# Mutating a minibinder against a Eubacteriales histidine kinase

The target is a histidine kinase from Eubacteriales, possibly a single domain of it.

Target sequence: MVNLDKKILYEQLDNFQILRHDFLNYFQVIKGYLQLNMPDKALAYIDEVLVEIRPQQDIYKIGQKTLLGILLGWYFKLRLKGAEFVLDFPPEMKNEEFWLNHWQEEYALSFSGYTKDCLDLFVQGDQDVETLTAKIQFGVISGGFSCEFRLYKEDNLLEMNVYSTVYQKV

Starting minibinder: SLKERLSEFFKEKLELLKIIDEEKKEISDKNPNSKEIKKFLIELKKIIVDQVIFVIELAKDNEN

This is the structural model for those sequences.
């Protein structure tokens, strides 16, 4: 339990190197299109990048620090697997006060395990050029929360896995 | 060591923010879509700031 927050911290330090590399690459691609006098392609590329980074922006809005860290780790691991990450959560989950009554220490380990189980649902390294999409939807439960993971390939649902704090008993 | 990793993290974050500011200045003079490109660069800076704040909070909790 205590080691999870420290593990999250080390993961964030590692994830920064990925983020830094990605940001520098974005700059080079944009500059390349501008140098070739292709500004419409530069804007189209920006739109694609904004879709990719929006889930990270949304994760930072979550009002529970441990859950936020678990989700950041999940986001970067899904990106390394080539999956787009689409996140939807109720607005009340942005409030720290909400989590006073909806977060318990045991949820950290069980939810972290759930994210690892979802990563195991991915098909082994595929030669397809098509991108997988992970749609992740949170829900409110009395004294807790739920999370639904749906993995898509070109709008076809491949896998679904549900987490609920109702089933997380000590 | 964790302290060394944190020091390098903060140094690299400051360097990346500086690079973004330089890219923003360079692009604004030479492209027809500079407003949208600058807005994108501001969104990237917001992510960097959010990550720095989060790392600081995590580091404080792990120092007791």
């Amino acid at each position: 339990m205590v080691n999870l927050d420290k593990k999250i911290l080390y993961e964030q330090l590692d994830n920064f190197q990925i983020l830094r590399h990605d940001f520098l690459n974005y700059f080079q691609v944009i500059k390349g299109y501008l140098q070739l006098n292709m500004p419409d392609k530069a804007l189209a590329y920006i739109d694609e990048v904004l879709v990719e980074i929006r889930p990270q922006q949304d994760i930072y809005k979550i009002g529970q620090k441990t859950l936020l860290g678990i989700l950041l780790g999940w986001y970067f691991k899904l990106r390394l697997k080539g999956a787009e990450f689409v996140l939807d959560f109720p607005p009340e989950m942005k409030n720290e006060e909400f989590w006073l009554n909806h977060w318990q220490e045991e949820y950290a380990l069980s939810f972290s395990g759930y994210t690892k189980d979802c990563l195991d649902l991915f098909v082994q390294g595929d030669q397809d050029v098509e991108t997988l999409t992970a749609k992740i939807q949170f829900g409110v439960i009395s004294g807790g929360f739920s999370c639904e993971f749906r993995l898509y390939k070109e709008d076809n649902l491949l896998e679904m896995n549900v987490y609920s704090t109702v089933y997380q008993k000590v | 060591s964790l302290k060394e990793r944190l020091s390098e993290f903060f140094k690299e974050k400051l360097e990346l923010l500086k690079i973004i500011d330089e890219e923003k200045k360079e692009i604004s003079d030479k492209n027809p879509n500079s407003k949208e490109i600058k807005k994108f660069l501001i969104e990237l800076k917001k992510i960097i700031v959010d990550q720095v704040i989060f790392v600081i909070e995590l580091a404080k909790d792990n120092e007791n």

All structures and binding changes here are computed predictions, not laboratory measurements.

## 1. Binder positions 27 and 44

With valine in place of Ile27 in the loop and lysine in place of Leu44 in helix 2, the mutant underperforms the starting design in silico and is dropped. Neither loop residue holds a lasting contact. Leu44 rests against the target's Phe23, Tyr26 and Phe27, whereas lysine keeps only Phe23. A charged side chain probably suits this aromatic patch poorly.

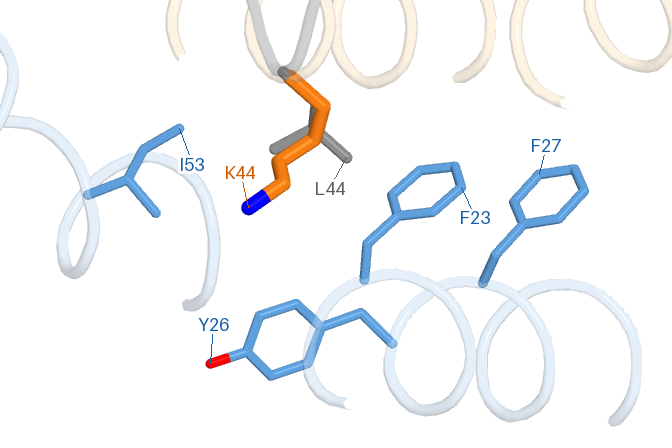
Lysine in place of Leu44 near target Phe23, Tyr26 and Phe27, with the old side chain gray, the new one orange and target residues blue. Each close-up shows one of several predicted models, with close polar atoms joined by dashes; some don't hold up in repeat predictions, and the text doesn't count them.

## 2. Binder positions 23 and 32

With phenylalanine in place of Glu23 in helix 1 and lysine in place of Pro32 in the loop, predicted affinity rises, making this the best design so far. The ring gives up a salt bridge to the target's Lys31 but still touches that residue and Phe27, and adds Ile30. Lys32 trades contact with the target's Pro39 for a salt bridge to Asp40. Either the added nonpolar contact or the new charge pair could be responsible.

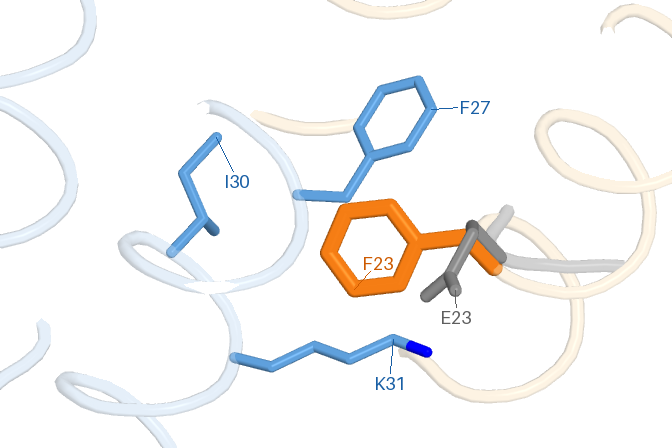
Phenylalanine in place of Glu23, with target Phe27, Ile30 and Lys31.

## 3. Binder positions 9, 15 and 44

This mutant has tyrosine in place of Phe9 and aspartate in place of Glu15, both in helix 1, plus arginine in place of Leu44. Predicted affinity falls sharply, and none is kept. The mutant cannot be placed reliably on the target, so its contacts are unknown. Previously, Phe9 met the target's Leu13 and Phe16, Glu15 grazed Arg20, and Leu44 met Phe23 and Phe27. Another charge beside those last rings is a plausible cause.

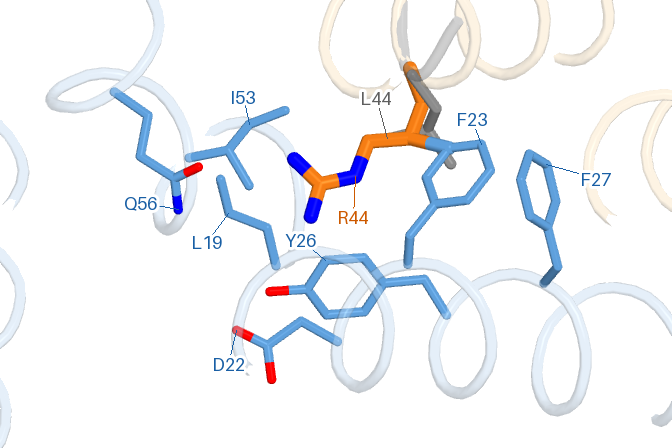
Arginine in place of Leu44, with target Phe23, Tyr26 and Phe27.

## 4. Binder positions 5, 40 and 54

Alanine in place of Arg5 in helix 1, with tyrosine in place of Phe40 and tryptophan in place of Phe54 in helix 2, underperforms in silico and is set aside. Alanine loses the salt bridge to the target's Asp14. Tyr40 leaves the target's Ile30 and Val49, meeting Leu43 and hydrogen bonding to Asp47. Trp54 gains the target's Leu9, Phe16 and a backbone hydrogen bond to Lys65, but loses Leu72. The new bonds apparently do not repay the losses.

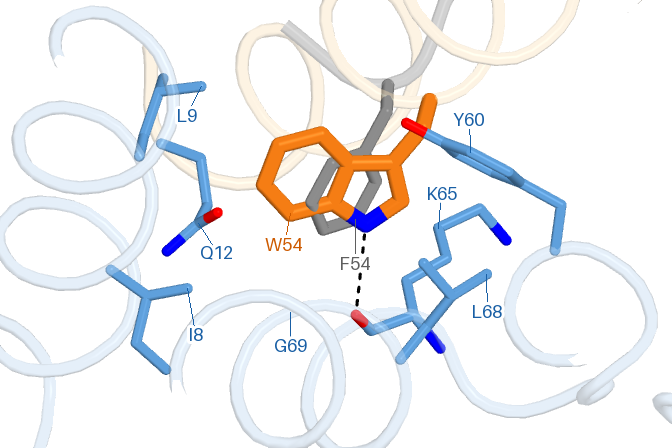
Tryptophan in place of Phe54, with target Ile8, Leu9, Gln12, Lys65 and Leu68.

## 5. Binder positions 33 and 54

Predicted affinity holds steady with glutamate in place of Asn33 in the loop and leucine in place of Phe54, so the best design so far stands. Glu33 stays against the target's Pro39 and Leu43 without asparagine's backbone hydrogen bond to Pro39. Leu54 keeps the target's Gln12, Lys65 and Leu68 but no longer reaches Ile8, Gly69 or Leu72. A large ring seems dispensable here.

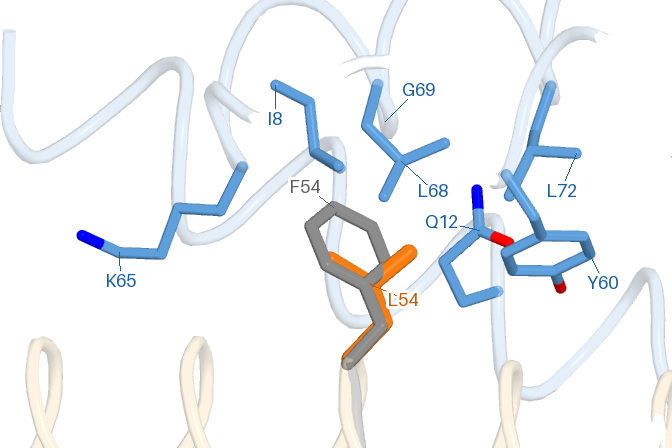
Leucine in place of Phe54, with target Ile8, Gln12, Lys65, Leu68 and Leu72.

## 6. Binder positions 9, 33 and 54

Combining tyrosine in place of Phe9, tyrosine in place of Asn33 and leucine in place of Phe54 gives a mutant that outperforms in silico. It becomes the best design so far. Tyr9 keeps the target's Leu13 and Phe16, while Tyr33 covers Pro39, Leu43 and now Asp40. Leu54 sits as in mutant 5, and the binder's Val55 and Leu58 add contacts nearby. Since that mutant was neutral, the tyrosines are likelier contributors, though neither is tested alone.

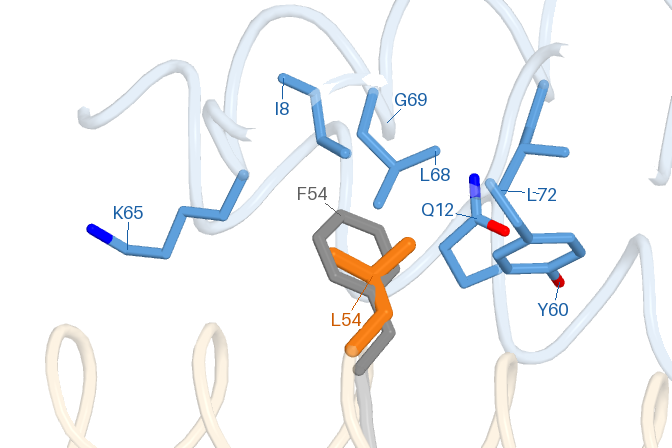
Leucine in place of Phe54, with target Gln12, Tyr60, Lys65 and Leu68.

## 7. Binder positions 41, 44 and 61

Helix 2 receives lysine in place of Leu41, tyrosine in place of Leu44 and glycine in place of Asp61. Predicted affinity falls steeply, and all are discarded. Lys41 loses the target's Phe27. Tyr44 also leaves Phe27, reaching the target's Tyr26, Ile53 and the backbone of Leu19. Glycine removes a like-charge pairing with the target's Asp5, but also a salt bridge to Lys65. Uncovering Phe27 may be costly, and glycine may loosen the helix.

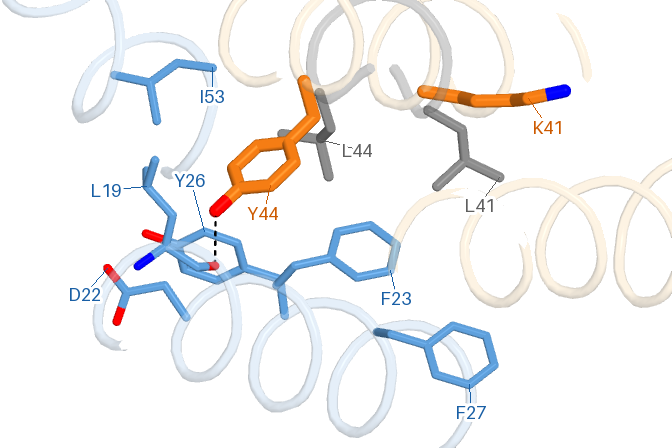
Tyrosine in place of Leu44 and lysine in place of Leu41, with target Leu19, Phe23, Tyr26, Phe27 and Ile53.

## 8. Binder positions 9, 33 and 40

With valine in place of Tyr9, leucine in place of Tyr33 and tyrosine in place of Phe40, the mutant underperforms in silico by a wide margin and is not retained. Val9 and Tyr40 keep their predecessors' partners, and Leu33 loses only the target's Asp40. These modest shifts do not explain so large a fall. One possibility is that Tyr40's hydroxyl is poorly accommodated among the target's nonpolar Ile30, Ile46, Val49 and Leu50.

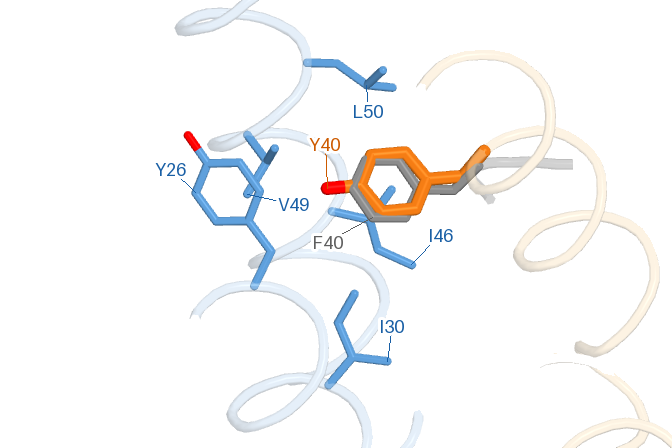
Tyrosine in place of Phe40, with target Ile30, Ile46, Val49 and Leu50.

## 9. Binder positions 5 and 44

Lysine in place of Arg5 and phenylalanine in place of Leu44 bring a large fall in predicted affinity, and neither is kept. Lys5 touches the target's Tyr10 and Leu13 but, despite its charge, lacks the salt bridge to Asp14. Phe44 retains the target's Phe23 and Phe27 and adds Tyr26, Val49 and Ile53. Broader contact does not guarantee a better prediction: the ring may crowd the site, or the lost bridge may matter more.

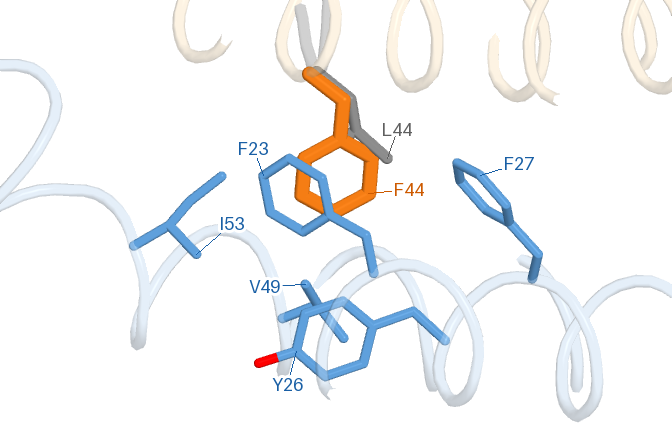
Phenylalanine in place of Leu44, with target Phe23, Tyr26, Phe27, Val49 and Ile53.

## 10. Binder positions 2, 5 and 23

Helix 1 takes glutamate in place of Leu2, lysine in place of Arg5 and alanine in place of Phe23. The mutant underperforms in silico and is dropped. Glu2 exchanges the target's Leu9 for a salt bridge to Lys6 and a hydrogen bond to Tyr10. Lys5 again misses the target's Asp14, and Ala23 loses hold of Phe27, Ile30 and Lys31. These losses probably outweigh the new polar contacts.

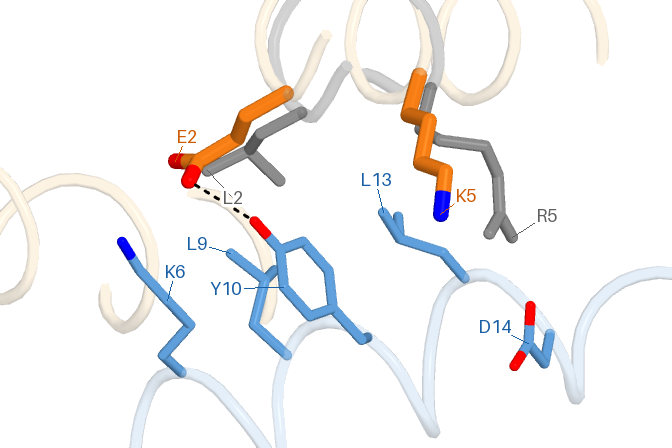
Glutamate in place of Leu2 and lysine in place of Arg5, with target Lys6, Leu9, Tyr10 and Asp14.

## 11. Binder positions 33, 40 and 44

Predicted affinity falls markedly with asparagine in place of Tyr33, tyrosine in place of Phe40 and methionine in place of Leu44, leaving the best design so far unchanged. Asn33 hydrogen bonds to the target's Asp40 but loses Pro39. Tyr40 keeps the same neighbours, and Met44 adds the target's Tyr26. The contacts explain little, although Tyr40 and replacement of Leu44 both recur in underperforming mutants.

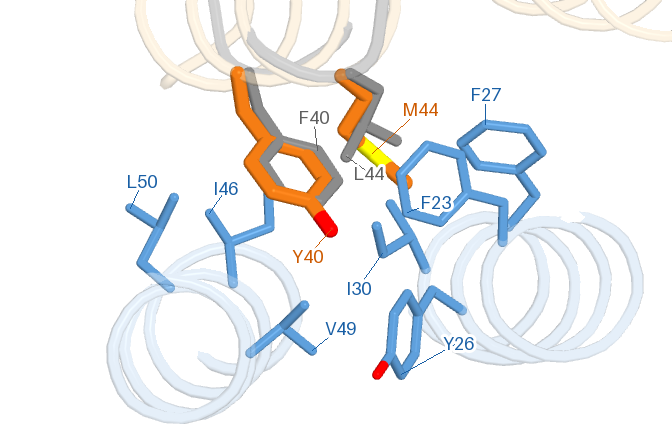
Tyrosine in place of Phe40 and methionine in place of Leu44, with target Phe23, Tyr26, Phe27, Ile30 and Ile46.

## 12. Binder positions 13, 50 and 56

This mutant carries alanine in place of Lys13 in helix 1, with asparagine in place of Asp50 and threonine in place of Ile56 in helix 2. Predicted affinity rises, and it becomes the best design so far. Ala13 settles against the target's Phe16, which lysine only brushed. Asn50 keeps the target's Tyr60, and position 56 stays off the interface. Elsewhere, the binder's Lys32 regains its bridge to target Asp40. Removing charges beside aromatic rings may help, but no mutation is isolated.

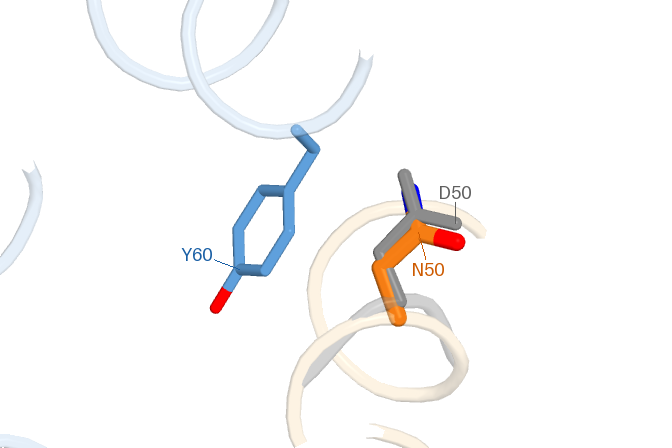
Asparagine in place of Asp50, with target Tyr60.

## 13. Binder positions 57 and 59

With aspartate in place of Glu57 and phenylalanine in place of Ala59, late in helix 2, the mutant matches the best design so far in silico and is not adopted. Before and after, position 57 only skims the target's Lys65, and position 59 its Leu9. Both seem too peripheral for size to matter much.

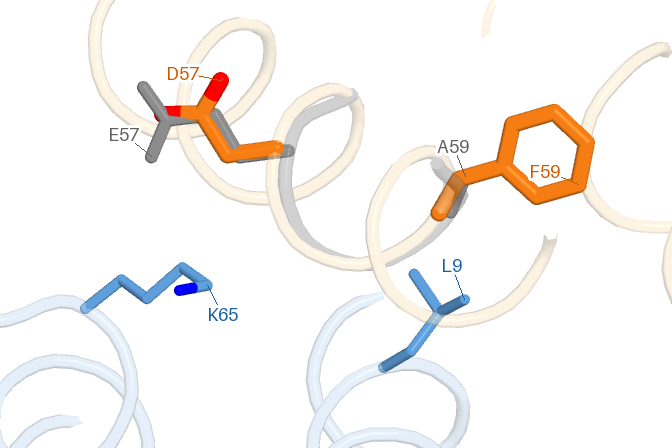
Phenylalanine in place of Ala59 and aspartate in place of Glu57, with target Leu9 and Lys65.

## 14. Binder positions 43 and 47

Histidine in place of Glu43 and leucine in place of Ile47, midway along helix 2, leave predicted affinity level and are not kept. His43 preserves the hydrogen bond to the target's Gln57 and adds Leu50. Leu47 retains the target's Phe23, Ile53 and Gln57, trading Leu19 for Gln56 and Tyr60. Each appears to fill its predecessor's role.

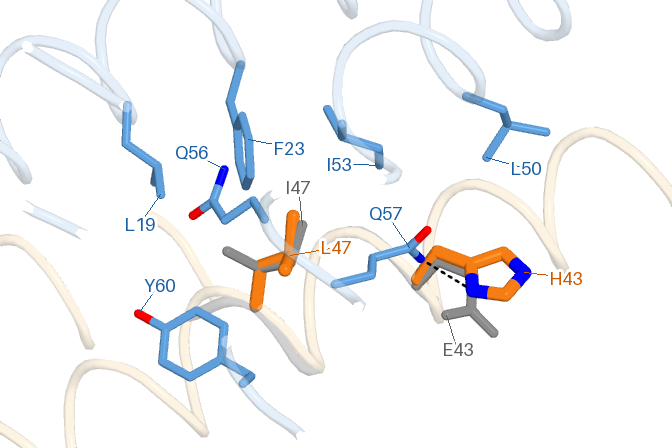
Leucine in place of Ile47 and histidine in place of Glu43, with target Phe23, Leu50, Ile53 and Gln57.

## 15. Binder positions 50 and 57

Predicted affinity is essentially unchanged by serine in place of Asn50 and lysine in place of Glu57, and neither is carried forward. Serine, also neutral and polar, maintains contact with the target's Tyr60. Lys57 lies against the target's Lys65 with no evident penalty, perhaps because their flexible tips can point apart.

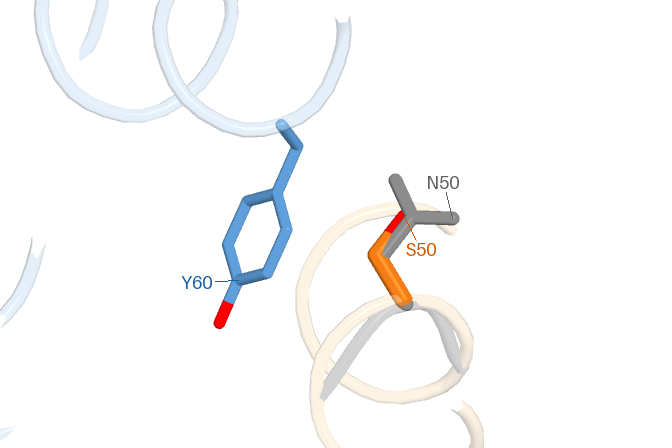
Serine in place of Asn50, with target Tyr60.

## 16. Binder positions 2 and 36

A mutant with isoleucine in place of Leu2 and asparagine in place of Glu36, early in helix 2, draws level in silico and is set aside. Isoleucine preserves the nonpolar contact with the target's Leu9 and Tyr10. Asn36 scarcely reaches the target's Leu43, and the binder's Lys32 loses its bridge to target Asp40, suggesting that neither contact is essential.

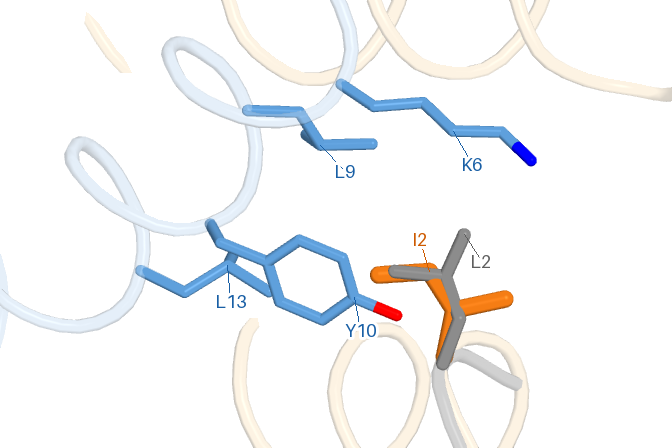
Isoleucine in place of Leu2, with target Leu9 and Tyr10.

## 17. Binder positions 19 and 26

With leucine in place of Ile19 and aspartate in place of Glu26, both in helix 1, predicted affinity hardly moves, so the best design so far remains. Leu19 loses the target's Phe27 and only grazes Leu24, while the shorter Asp26 loses the salt bridge to Lys31. These contacts seem to contribute little.

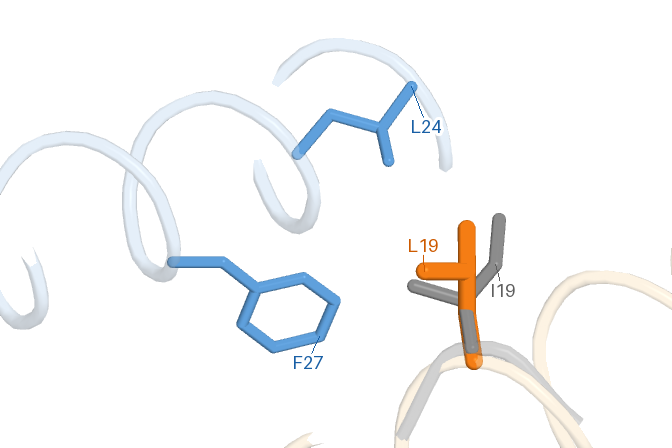
Leucine in place of Ile19, with target Leu24 and Phe27.

## 18. Binder positions 33, 40 and 48

Histidine in place of Tyr33, leucine in place of Phe40 and methionine in place of Ile48 in helix 2 perform on par in silico and are not adopted. His33 retains the target's Pro39 and Leu43 and a hydrogen bond that Tyr33 now makes to Asp40. Leu40 keeps the target's Ile46, Val49 and Leu50, while the binder's Ile37 picks up Ile30. Met48 extends from the target's Phe23 to Phe16 and Leu19. Position 40 may need nonpolar character more than a ring.

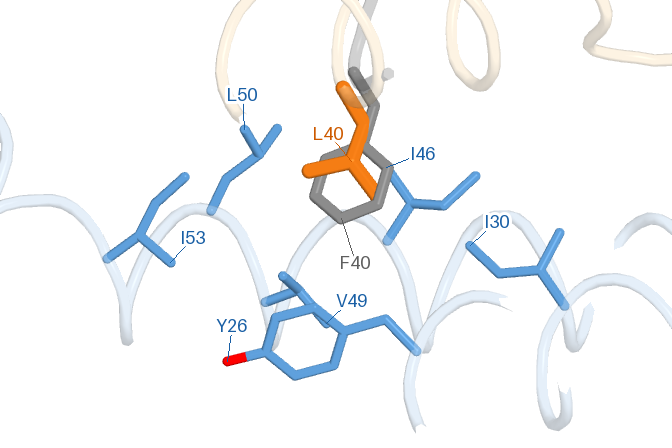
Leucine in place of Phe40, with target Ile30, Ile46, Val49 and Leu50.

## 19. Binder positions 2 and 16

With lysine in place of Leu2 and alanine in place of Leu16, both in helix 1, predicted affinity falls, and the mutant is dropped. Lys2 makes only glancing contact with the target's Leu9 and Tyr10. Leu16 spans the target's Phe16, Arg20, Phe23 and Leu24, whereas alanine just brushes Phe16. Lost nonpolar contact at either site could account for the fall.

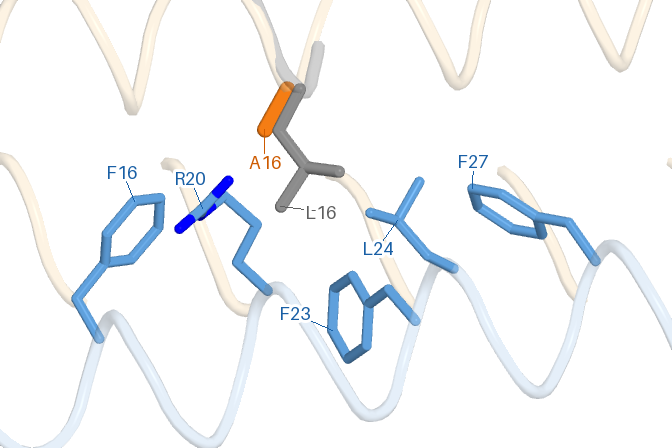
Alanine in place of Leu16, with target Phe16, Arg20, Phe23 and Leu24.

## The final design

The overall best is mutant 12, which far outperforms the starting design in silico and has a confidently predicted interface. It accumulates Tyr9, Ala13, Phe23, Lys32, Tyr33, Asn50, Leu54 and Thr56.

Final sequence: SLKERLSEYFKEALELLKIIDEFKKEISDKNKYSKEIKKFLIELKKIIVNQVILVTELAKDNEN

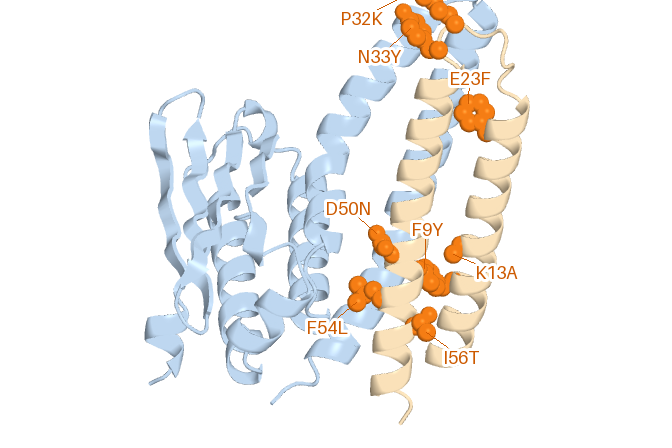
The final complex, with the target pale blue, the binder pale orange and side chains that differ from the start as orange spheres.

## What the predictions favor

Because mutations were made in groups, these preferences are inferences. The predictions favor nonpolar coverage of the target's Phe16, Phe23 and Phe27 by the binder's Leu16, Phe23, Leu41 and Leu44. Every mutant replacing Leu44 underperforms, whether with a charged, aromatic or methionine side chain. Binder position 40, facing the target's Ile46, Val49 and Leu50, suits phenylalanine or leucine, while every mutant with tyrosine there underperforms.

At one end of the site, the predictions favor leucine or isoleucine at binder position 2, Arg5 paired with the target's Asp14, and an aromatic residue at position 9. Leucine suffices at binder position 54, and small, uncharged residues suit positions 13 and 50. At the other end, tyrosine or histidine at binder position 33 covers the target's Pro39 and hydrogen bonds to Asp40. Binder positions 57 and 59 appear permissive.

The changes to avoid, by these predictions, are charges at binder positions 2, 41 and 44, alanine at 16 or 23, and giving up Arg5, even for lysine.